Designing a minibinder for a Sphingomonadaceae peptidase domain protein

The target is a peptidase S24/S26A/S26B/S26C domain-containing protein from Sphingomonadaceae.

Target sequence: MAAPFGLGDAERYFAIYIPGEAMEPRFRAGERVILDRIKPASINADVVVQLREDSGRSLWTIGRLSARNRSLIELMQYRDRVTSSIPHNKIKQIFPIIGMVDDDA

Starting binder sequence: METKKYGRTKSENQIGGYIVIQNGKAYWVFPKNGLEIILELDEKDIKEMLKELEKEIEEYKNSDDRETYYSLKEAYEALKEFYKELERRRR

Computed backbone of the complex, before any changes:
């Protein structure tokens, strides 16, 4: 969810909608999650990983941060329990997911 | 707020994946290196994808694979409608 009125100046928190199904049933497609720009991601946290992209387009993935070392991170995506590695040099930023939001109808 | 998924290609050498239109944005959701990756599409991307989808639809027009043909048409129509909305907003 976007920050409440009057809190938007911090820009620490921002919301995205999840377009894909790979994190179901934990996060369903169309659900809105809140990301933290400042909090470090912990092992076993659910995270959004912004990937480096030459043209500046918004390229990202999502997963449970299952491992991290000096060379890479590992993400697990829940639906198929797929785990894969991303080298640090392909990562622009990692955002922990700190909450979920219901949209008002 | 509607989230719709559309196929682009199924199992060809193309990257594979599908289009999602939700909350005023378009995304290409596709597998890469075992993970589901998300690319938010800008207007230029959508325009290029519409051209590519037109070509793919024509290639599948008379194919036995009706599922792929209709999936491509669904993706095309969704992106085309979204693109018209983007053009409308610029005026």
């Amino acid at each position: 969810m976007a920050a409440p009125f009057g809190l938007g100046d911090a820009e620490r928190y921002f919301a995205i909608y999840i377009p894909g199904e790979a994190m179901e049933p934990r996060f369903r497609a169309g659900e809105r999650v809140i990301l933290d720009r400042i909090k470090p991601a912990s092992i076993n946290a659910d995270v959004v990983v912004q990937l480096r992209e030459d043209s500046g387009r918004s390229l990202w993935t999502i997963g449970r941060l299952s491992a991290r070392n000096r060379s890479l991170i590992e993400l697990m995506q829940y639906r198929d329990r797929v785990t894969s590695s991303i080298p640090h040099n392909k990562i622009k930023q990692i955002f922990p997911i700190i909450g979920m939001v219901d949209d008002d109808a | 707020m509607e989230t719709k998924k559309y196929g682009r290609t199924k199992s060809e050498n193309q990257i594979g994946g599908y289009i999602v239109i939700q909350n005023g944005k378009a995304y290409w959701v596709f597998p890469k290196n075992g993970l589901e990756i998300i690319l938010e599409l800008d207007e230029k991307d959508i325009k290029e994808m519409l051209k590519e989808l037109e070509k793919e639809i024509e290639e599948y027009k008379n194919s036995d694979d009706r599922e792929t043909y209709y999936s491509l048409k669904e993706a095309y129509e969704a992106l085309k409608e979204f693109y018209k909305e983007l053009e409308r907003r610029r005026r």

All structures and binding effects here are computed rather than measured, and only experiments could confirm them.

1. Should Val29Ile+Ile38Phe be considered a gain-of-binding variant? In the starting binder, Val29 grazes target Pro19 and Gly20, while Ile38, on the fourth strand, rests against target Pro19 and Trp60 and pairs backbones with Trp60. Prediction: No, it loses binding. Ile29 meets Pro19 and Phe38 additionally reaches target Thr61 and Ile62, but binder Val20 loses Pro19. The larger side chains may crowd that proline.

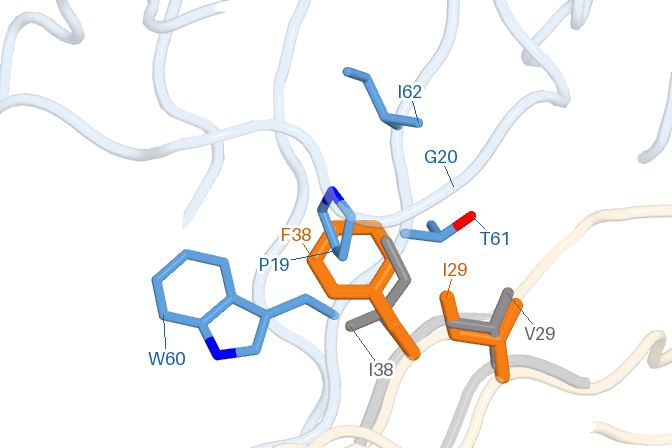
Ile38Phe and Val29Ile, with old side chains in gray, new ones in orange, and target Pro19, Gly20, Trp60, Thr61 and Ile62 in blue. Each close-up shows one of several predicted models, with close polar atoms joined by dashes; only those that persist from model to model count as bonds in the text.

2. Is it correct to say that Lys5Arg+Val29Pro outperforms the starting design? Binder Lys5 forms a salt bridge with target Glu21, and Val29, on the third strand, brushes target Pro19 and Gly20. Prediction: No, it underperforms. Arg5 keeps the bridge and adds a hydrogen bond to Pro19's backbone, so the contacts do not explain the loss. Proline, which lacks a backbone amide hydrogen, may weaken the binder's sheet.

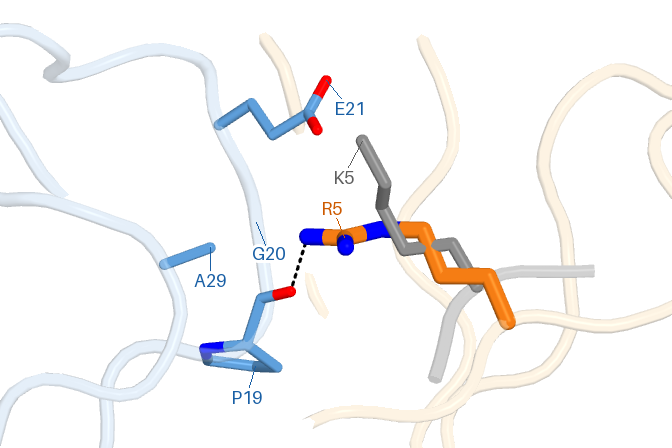
Lys5Arg with target Pro19, Gly20, Glu21 and Ala29.

3. Does Asn23Glu+Tyr27Pro reduce how well the binder holds on? Its loop residue Asn23 lies against target Tyr17, and its third-strand Tyr27 against target Pro19. Prediction: Yes, the hold is greatly reduced. No reliable bound arrangement emerges. Replacing an aromatic ring with a strand-breaking proline is a plausible cause, though the new charge could contribute.

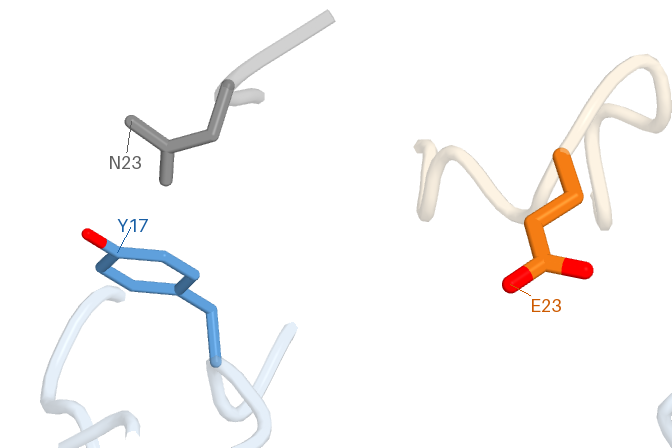
Asn23Glu near target Tyr17, with the variant laid onto the earlier design's pose.

4. Does Leu35Gln+Glu36Asn+Ile38Phe count as a gain in binding? Binder Leu35 nestles among target Leu75, Gln77, Ser84 and Ile86. Binder Glu36 hydrogen-bonds to the backbone of target Glu21 and Ala22, and Ile38 covers target Pro19 and Trp60. Prediction: No, it loses binding heavily. The binder cannot be placed with confidence, perhaps because its fourth strand gives up both hydrophobic fit and polar anchoring.

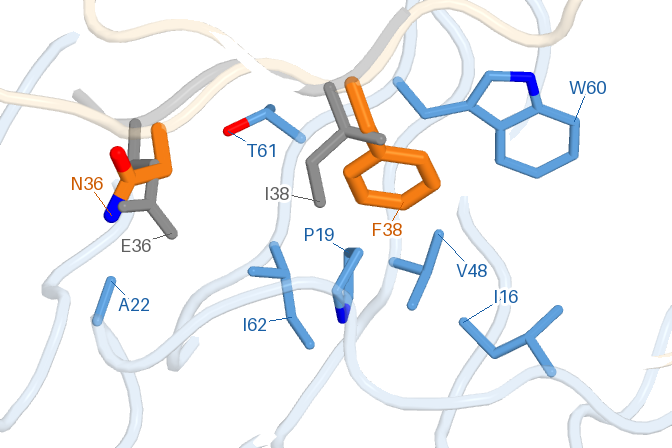
Glu36Asn and Ile38Phe amid target residues including Pro19, Ala22, Trp60 and Thr61.

5. Is it fair to say that Thr3Phe+Leu35Ala outperforms the starting design? Binder Thr3, in a loop, skims target Gly30, while Leu35 fills the patch around target Leu75 and Ile86. Prediction: No, it underperforms. Phe3 gains packing against target Pro19, Ala29 and Gly30, but Ala35 scarcely reaches the target, and binder Asn33 loses its backbone hydrogen bond to target Ser84. Shortening the leucine probably costs more than the ring adds.

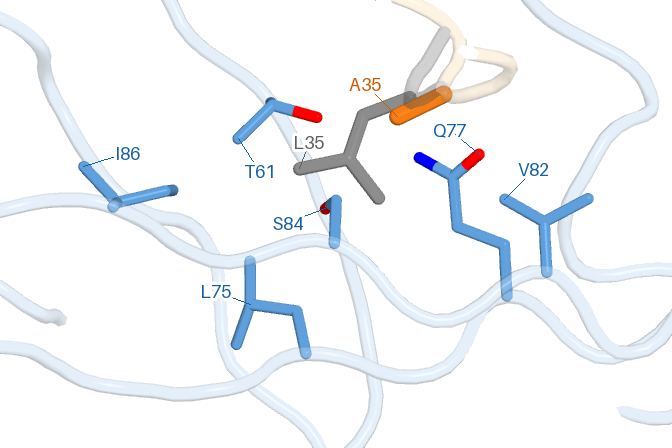
Leu35Ala with target Thr61, Leu75, Gln77, Val82, Ser84 and Ile86.

6. Does Tyr18Arg+Leu35Ser+Leu39Phe loosen the binder's hold? Its Tyr18 lightly touches target Gly20 and Glu21, Leu35 sits against target Leu75 and Ile86, and Leu39 leans on target Arg57 and Leu59. Prediction: Yes, the hold is much weaker. There is no dependable pose to inspect. A small, polar serine seems ill suited to the leucine's site, but its effect is not isolated.

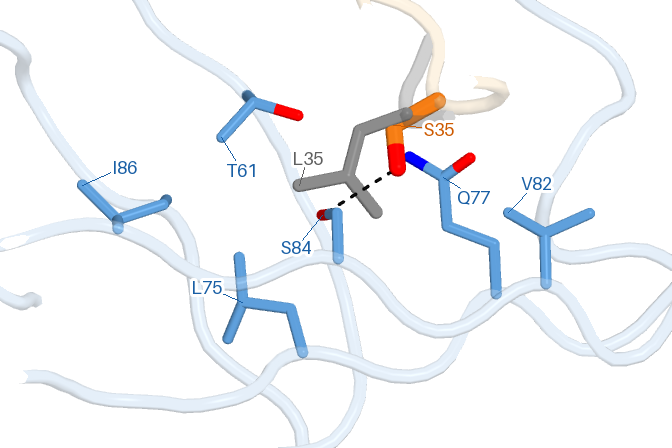
Leu35Ser with target Thr61, Leu75, Gln77, Val82, Ser84 and Ile86.

7. Should Lys5Arg+Glu36His be considered a gain-of-binding variant? Binder Lys5 pairs with the charge of target Glu21, while binder Glu36 bonds to the backbone of target Glu21 and Ala22. Prediction: No, it loses binding. His36 keeps its own backbone bonds to target Thr61 and Gln77 but lacks those to Glu21 and Ala22. Arg5 disengages, and binder Lys4 takes over the salt bridge. A carboxylate probably suits this target loop's backbone amides better than histidine does.

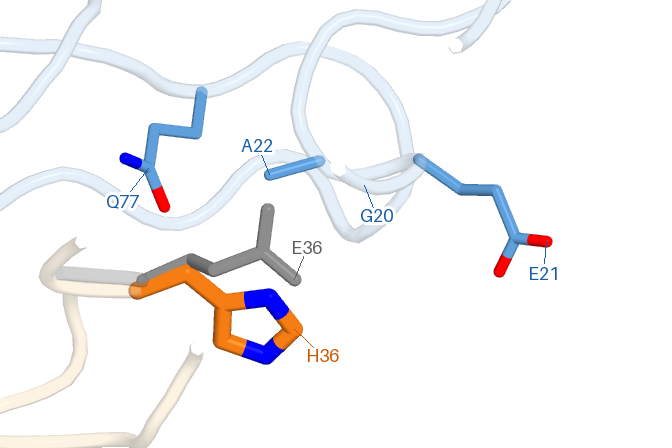
Glu36His with target Gly20, Glu21, Ala22 and Gln77.

8. Is it correct that Lys5Leu+Tyr18Ala+Glu36Ile outperforms the starting design? The original binder residues all meet the target loop around Glu21: Lys5 by a salt bridge, Tyr18 by a glancing touch and Glu36 by hydrogen bonds. Prediction: No, it underperforms by a wide margin. Its position on the target is uncertain, probably because these nonpolar side chains cannot replace the polar interactions.

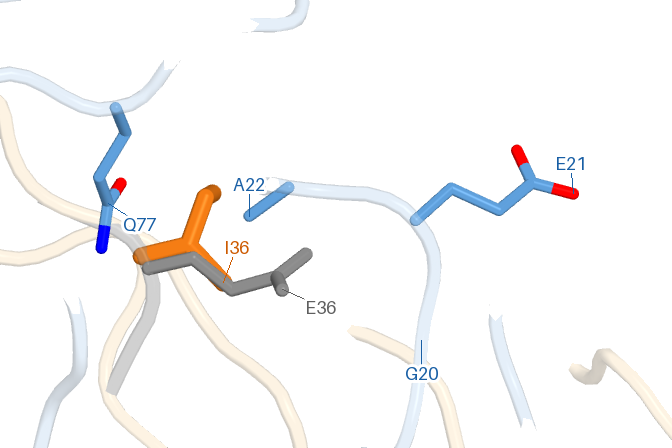
Glu36Ile with target Gly20, Glu21, Ala22 and Gln77.

9. Does Glu36Lys+Ile38Ala+Asp45Glu reduce the hold on the target? Binder Glu36 grips the target's Glu21 loop, Ile38 covers target Pro19 and Trp60, and Asp45, in the first helix, forms a salt bridge with target Arg57. Prediction: Yes, the hold drops sharply. No convincing complex results. Charge reversal at position 36 and lost bulk at 38 are both likely contributors.

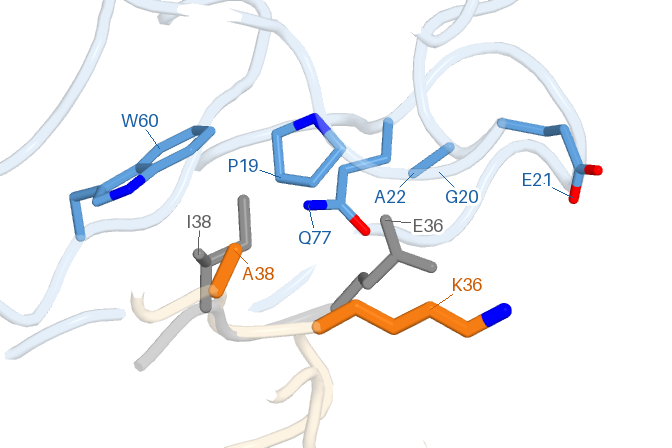
Glu36Lys and Ile38Ala with target Pro19, Gly20, Glu21, Ala22, Trp60 and Gln77.

10. Is Lys5Arg+Tyr27His+Leu35Lys a gain-of-binding variant? Binder Lys5 bridges to target Glu21, Tyr27 rests on target Pro19, and Leu35 occupies the patch around target Leu75 and Ile86. Prediction: No, it loses a great deal of binding. Arg5 and His27 retain their partners. Lys35 reaches target Thr61 and the Ser85 backbone but leaves Leu75 and Gln77, and binder Asn33 loses its bond to target Ser84. A charge in this partly hydrophobic site may be costly.

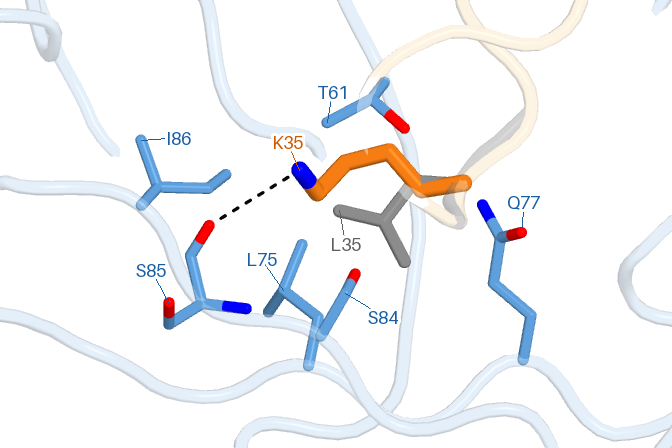
Leu35Lys with target Thr61, Leu75, Gln77, Ser84, Ser85 and Ile86.

11. Can Asn23Asp+Leu35Val be said to outperform the starting design? Binder Asn23 touches target Tyr17, and Leu35 spans target Leu75, Gln77, Ser84 and Ile86. Prediction: No, it falls far short. Asp23 still meets Tyr17, whereas Val35 keeps Gln77 and Ser84 but misses Leu75 and Ile86. This suggests that reach matters as well as hydrophobicity, although an acid at position 23, also present in variant 3, could share the blame.

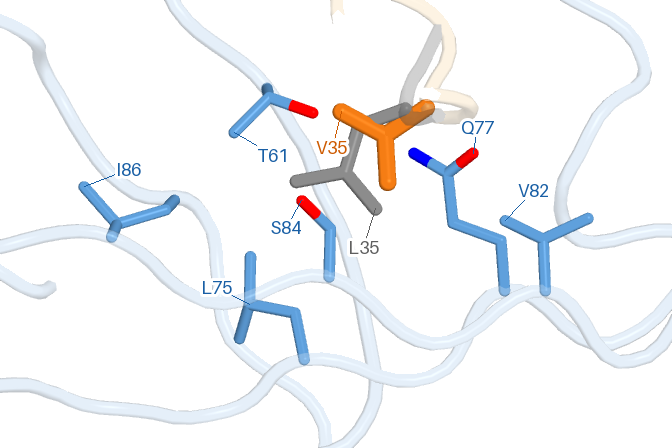
Leu35Val with target Thr61, Leu75, Gln77, Val82, Ser84 and Ile86.

12. Does Thr3Val+Gln22Ile+Leu39Asn weaken the binder's hold? Its Thr3 grazes target Gly30, its second-strand Gln22 skims target Tyr17, Ile18, Pro19 and Gly30, and its Leu39 lies against target Arg57 and Leu59. Prediction: No, the hold becomes firmer, and all three mutations carry forward in the best design so far. Val3 settles against target Ala29, and Ile22 against Tyr17 and Pro19. Asn39 keeps the leucine's partners while hydrogen-bonding to Arg57 and the backbone of target Ser58. Closer packing and added polar bonds may both help, but no mutation can be credited alone.

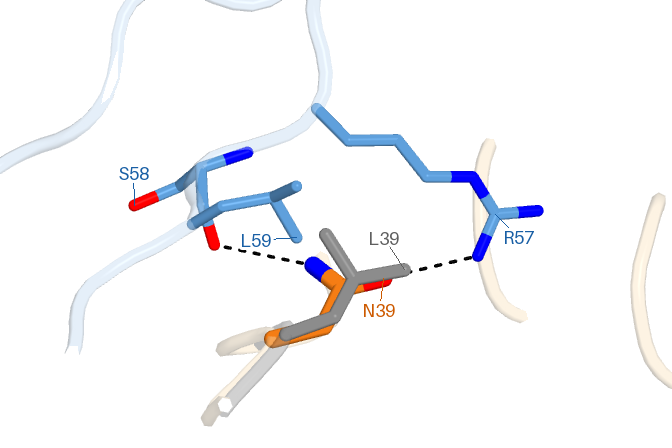
Leu39Asn with target Arg57, Ser58 and Leu59.

13. Should Met1Ser+Asn13Gln+Asn33Lys be considered a gain over this new best design? In the binder's loops, Met1 brushes target Ala29 and Gly30, Asn13 has no lasting target contact, and Asn33 bonds through its backbone to target Ser84. Prediction: No, the effect on binding is about neutral, and the mutations are not kept. Lys33 preserves the bond, as a backbone interaction plausibly would. Ser1 and Gln13 find no stable partner, and binder Val3 loses target Ala29.

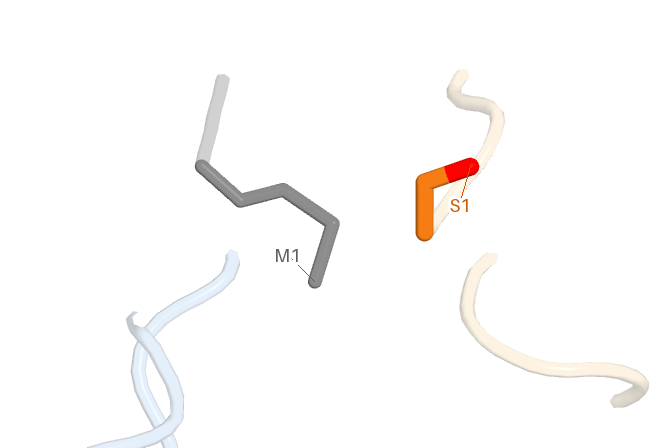
Met1Ser, with the old binder laid onto the new pose and no target residue close enough to draw.

14. Is it correct that Val29Gly+Leu35Glu outperforms the best design so far? Binder Val29 now sits against target Pro19, and Leu35 against target Gln77, Ser84 and Ile86. Prediction: No, it underperforms severely. The binding arrangement is unresolved. Glycine may loosen the third strand, while glutamate would bring a charge to a site that appears to favor leucine.

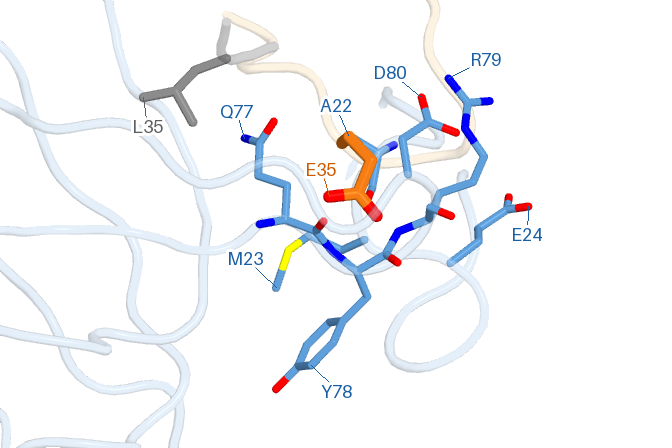
Leu35Glu laid onto the earlier design's pose, with target residues including Ala22, Glu24, Gln77 and Arg79.

15. Does Met1Ser+Glu56Asn+Leu72Ile reduce the binder's hold? Its Met1 only skims target Ala29 and Gly30, and its helical Glu56 and Leu72 make no persistent target contact. Prediction: No, the hold is essentially unaffected, and variant 12 remains the best design so far. Ser1 hydrogen-bonds to target Tyr17, and binder Leu35 and Ile37 regain target Leu75 and Thr61, respectively. These additions seem too small to matter, or are offset by the helix mutations.

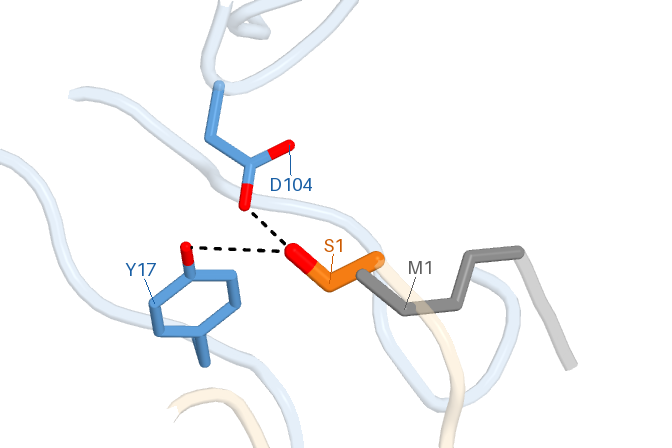
Met1Ser with target Tyr17 and Asp104, the old binder laid onto the new pose.

16. Does Val20Leu+Ile22Val+Leu41Ala qualify as a gain-of-binding variant? On the binder's second strand, Val20 meets target Pro19, and Ile22 meets target Tyr17 and Pro19. Binder Leu41, in a loop, grazes target Arg57. Prediction: No, it suffers a large loss of binding. No trustworthy pose is found. The fit around Pro19 may be sensitive to small size changes, or Leu41 may support the binder's fold.

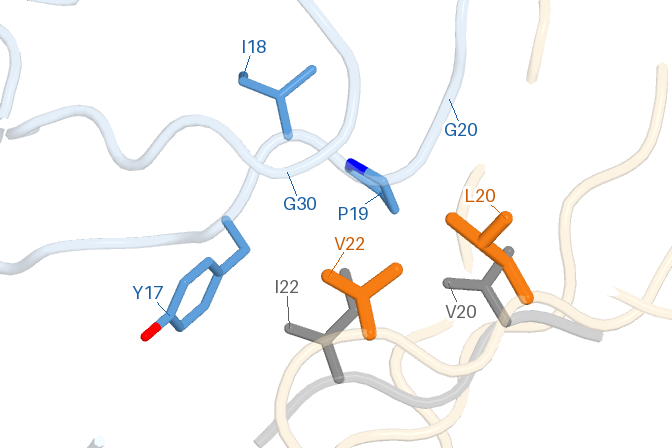
Ile22Val and Val20Leu with target Tyr17, Ile18, Pro19, Gly20 and Gly30.

17. Is it fair to say that Met1Ser+Arg8Pro outperforms the best design so far? Binder Met1 lightly touches target Ala29 and Gly30, and Arg8 lies in a binder loop without a regular target partner. Prediction: Yes, it outperforms that design, and both mutations are kept. Ser1 packs against and hydrogen-bonds to target Tyr17, and pairs backbones with Gly30. Pro8 does not engage the target. Since Met1Ser also appears in two neutral variants, serine alone is an unlikely explanation; proline may stiffen the loop and help position the chain's start.

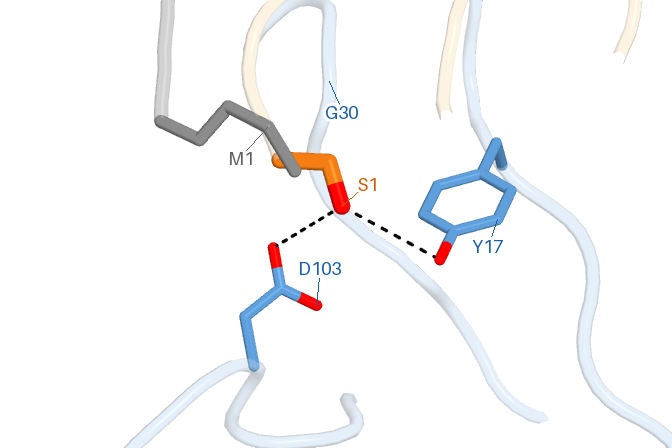
Met1Ser with target Tyr17, Gly30 and Asp103, the old binder laid onto the new pose.

18. Does Asn13Gln+Glu77Gln loosen the hold of this updated binder? Neither its loop residue Asn13 nor its second-helix Glu77 consistently touches the target. Prediction: Yes, the hold is reduced, and the mutations are dropped. Neither glutamine engages the target, yet binder Ser1 loses its backbone bond to target Gly30. The effect is presumably indirect, and the contacts do not show how it arises.

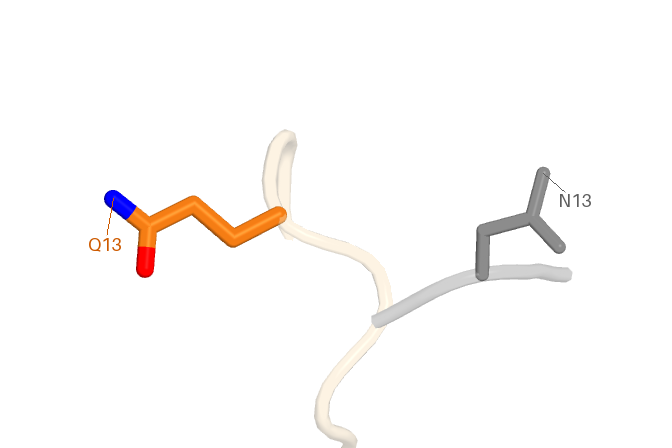
Asn13Gln, with the old binder laid onto the new pose and no target residue near enough to show.

19. Should Thr9Met+Tyr60Trp be considered a gain-of-binding variant? Binder Thr9, in a loop, and binder Tyr60, in the first helix, have no sustained target contact. Prediction: No, binding is about the same, and the mutations are not kept. The replacements also find no partner on the target, which probably explains why little changes.

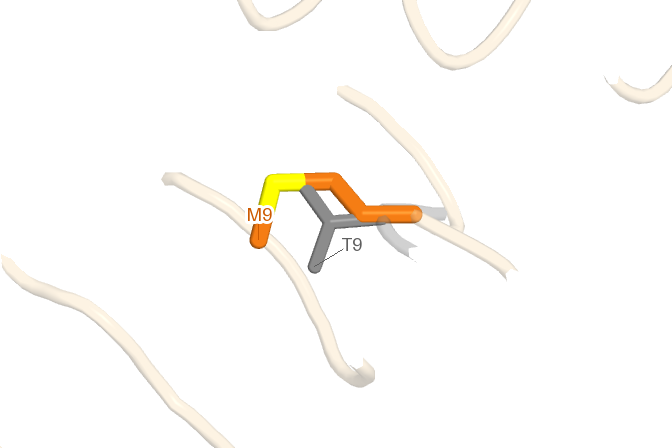
Thr9Met, with no target residue close enough to draw.

The best design overall is variant 17, which carries Met1Ser+Thr3Val+Arg8Pro+Gln22Ile+Leu39Asn. Its interface is modelled with confidence, and it is predicted to bind better than the starting design.

Final binder sequence: SEVKKYGPTKSENQIGGYIVIINGKAYWVFPKNGLEIINELDEKDIKEMLKELEKEIEEYKNSDDRETYYSLKEAYEALKEFYKELERRRR

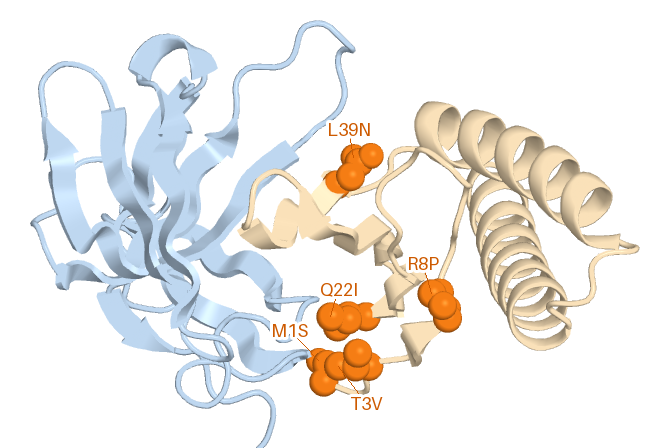
The whole final complex, with the target pale blue, the binder pale orange and side chains that differ from the start as orange spheres.

The predictions favor a binder whose fourth strand pairs backbones with target Ser58 and Trp60. Along that strand, they favor leucine at 35 for the patch around target Ile86, glutamate at 36 for the backbone of target Glu21 and Ala22, and isoleucine at 38 against target Pro19 and Trp60. Binder Ile37, never varied, covers target Leu51 and Leu59. Polar partners flank this core: binder Lys5 meets target Glu21, while binder Asn39, Asp45 and Glu48 gather around target Arg57.

They also favor a close hydrophobic fit around target Pro19, supplied by binder Val20, Ile22, Tyr27 and Val29. Nearby, binder Ser1 and a neutral Asn23 hydrogen-bond to target Tyr17, and Val3 rests on target Ala29, possibly helped by binder Pro8.

Because the mutations come in groups, the cautions are inferences. Every variant that replaces binder Leu35 or Glu36 is predicted to bind worse. The predictions also argue against proline or glycine in the binder's third strand, an acid at its position 23, and either enlarging or trimming the side chains that surround target Pro19.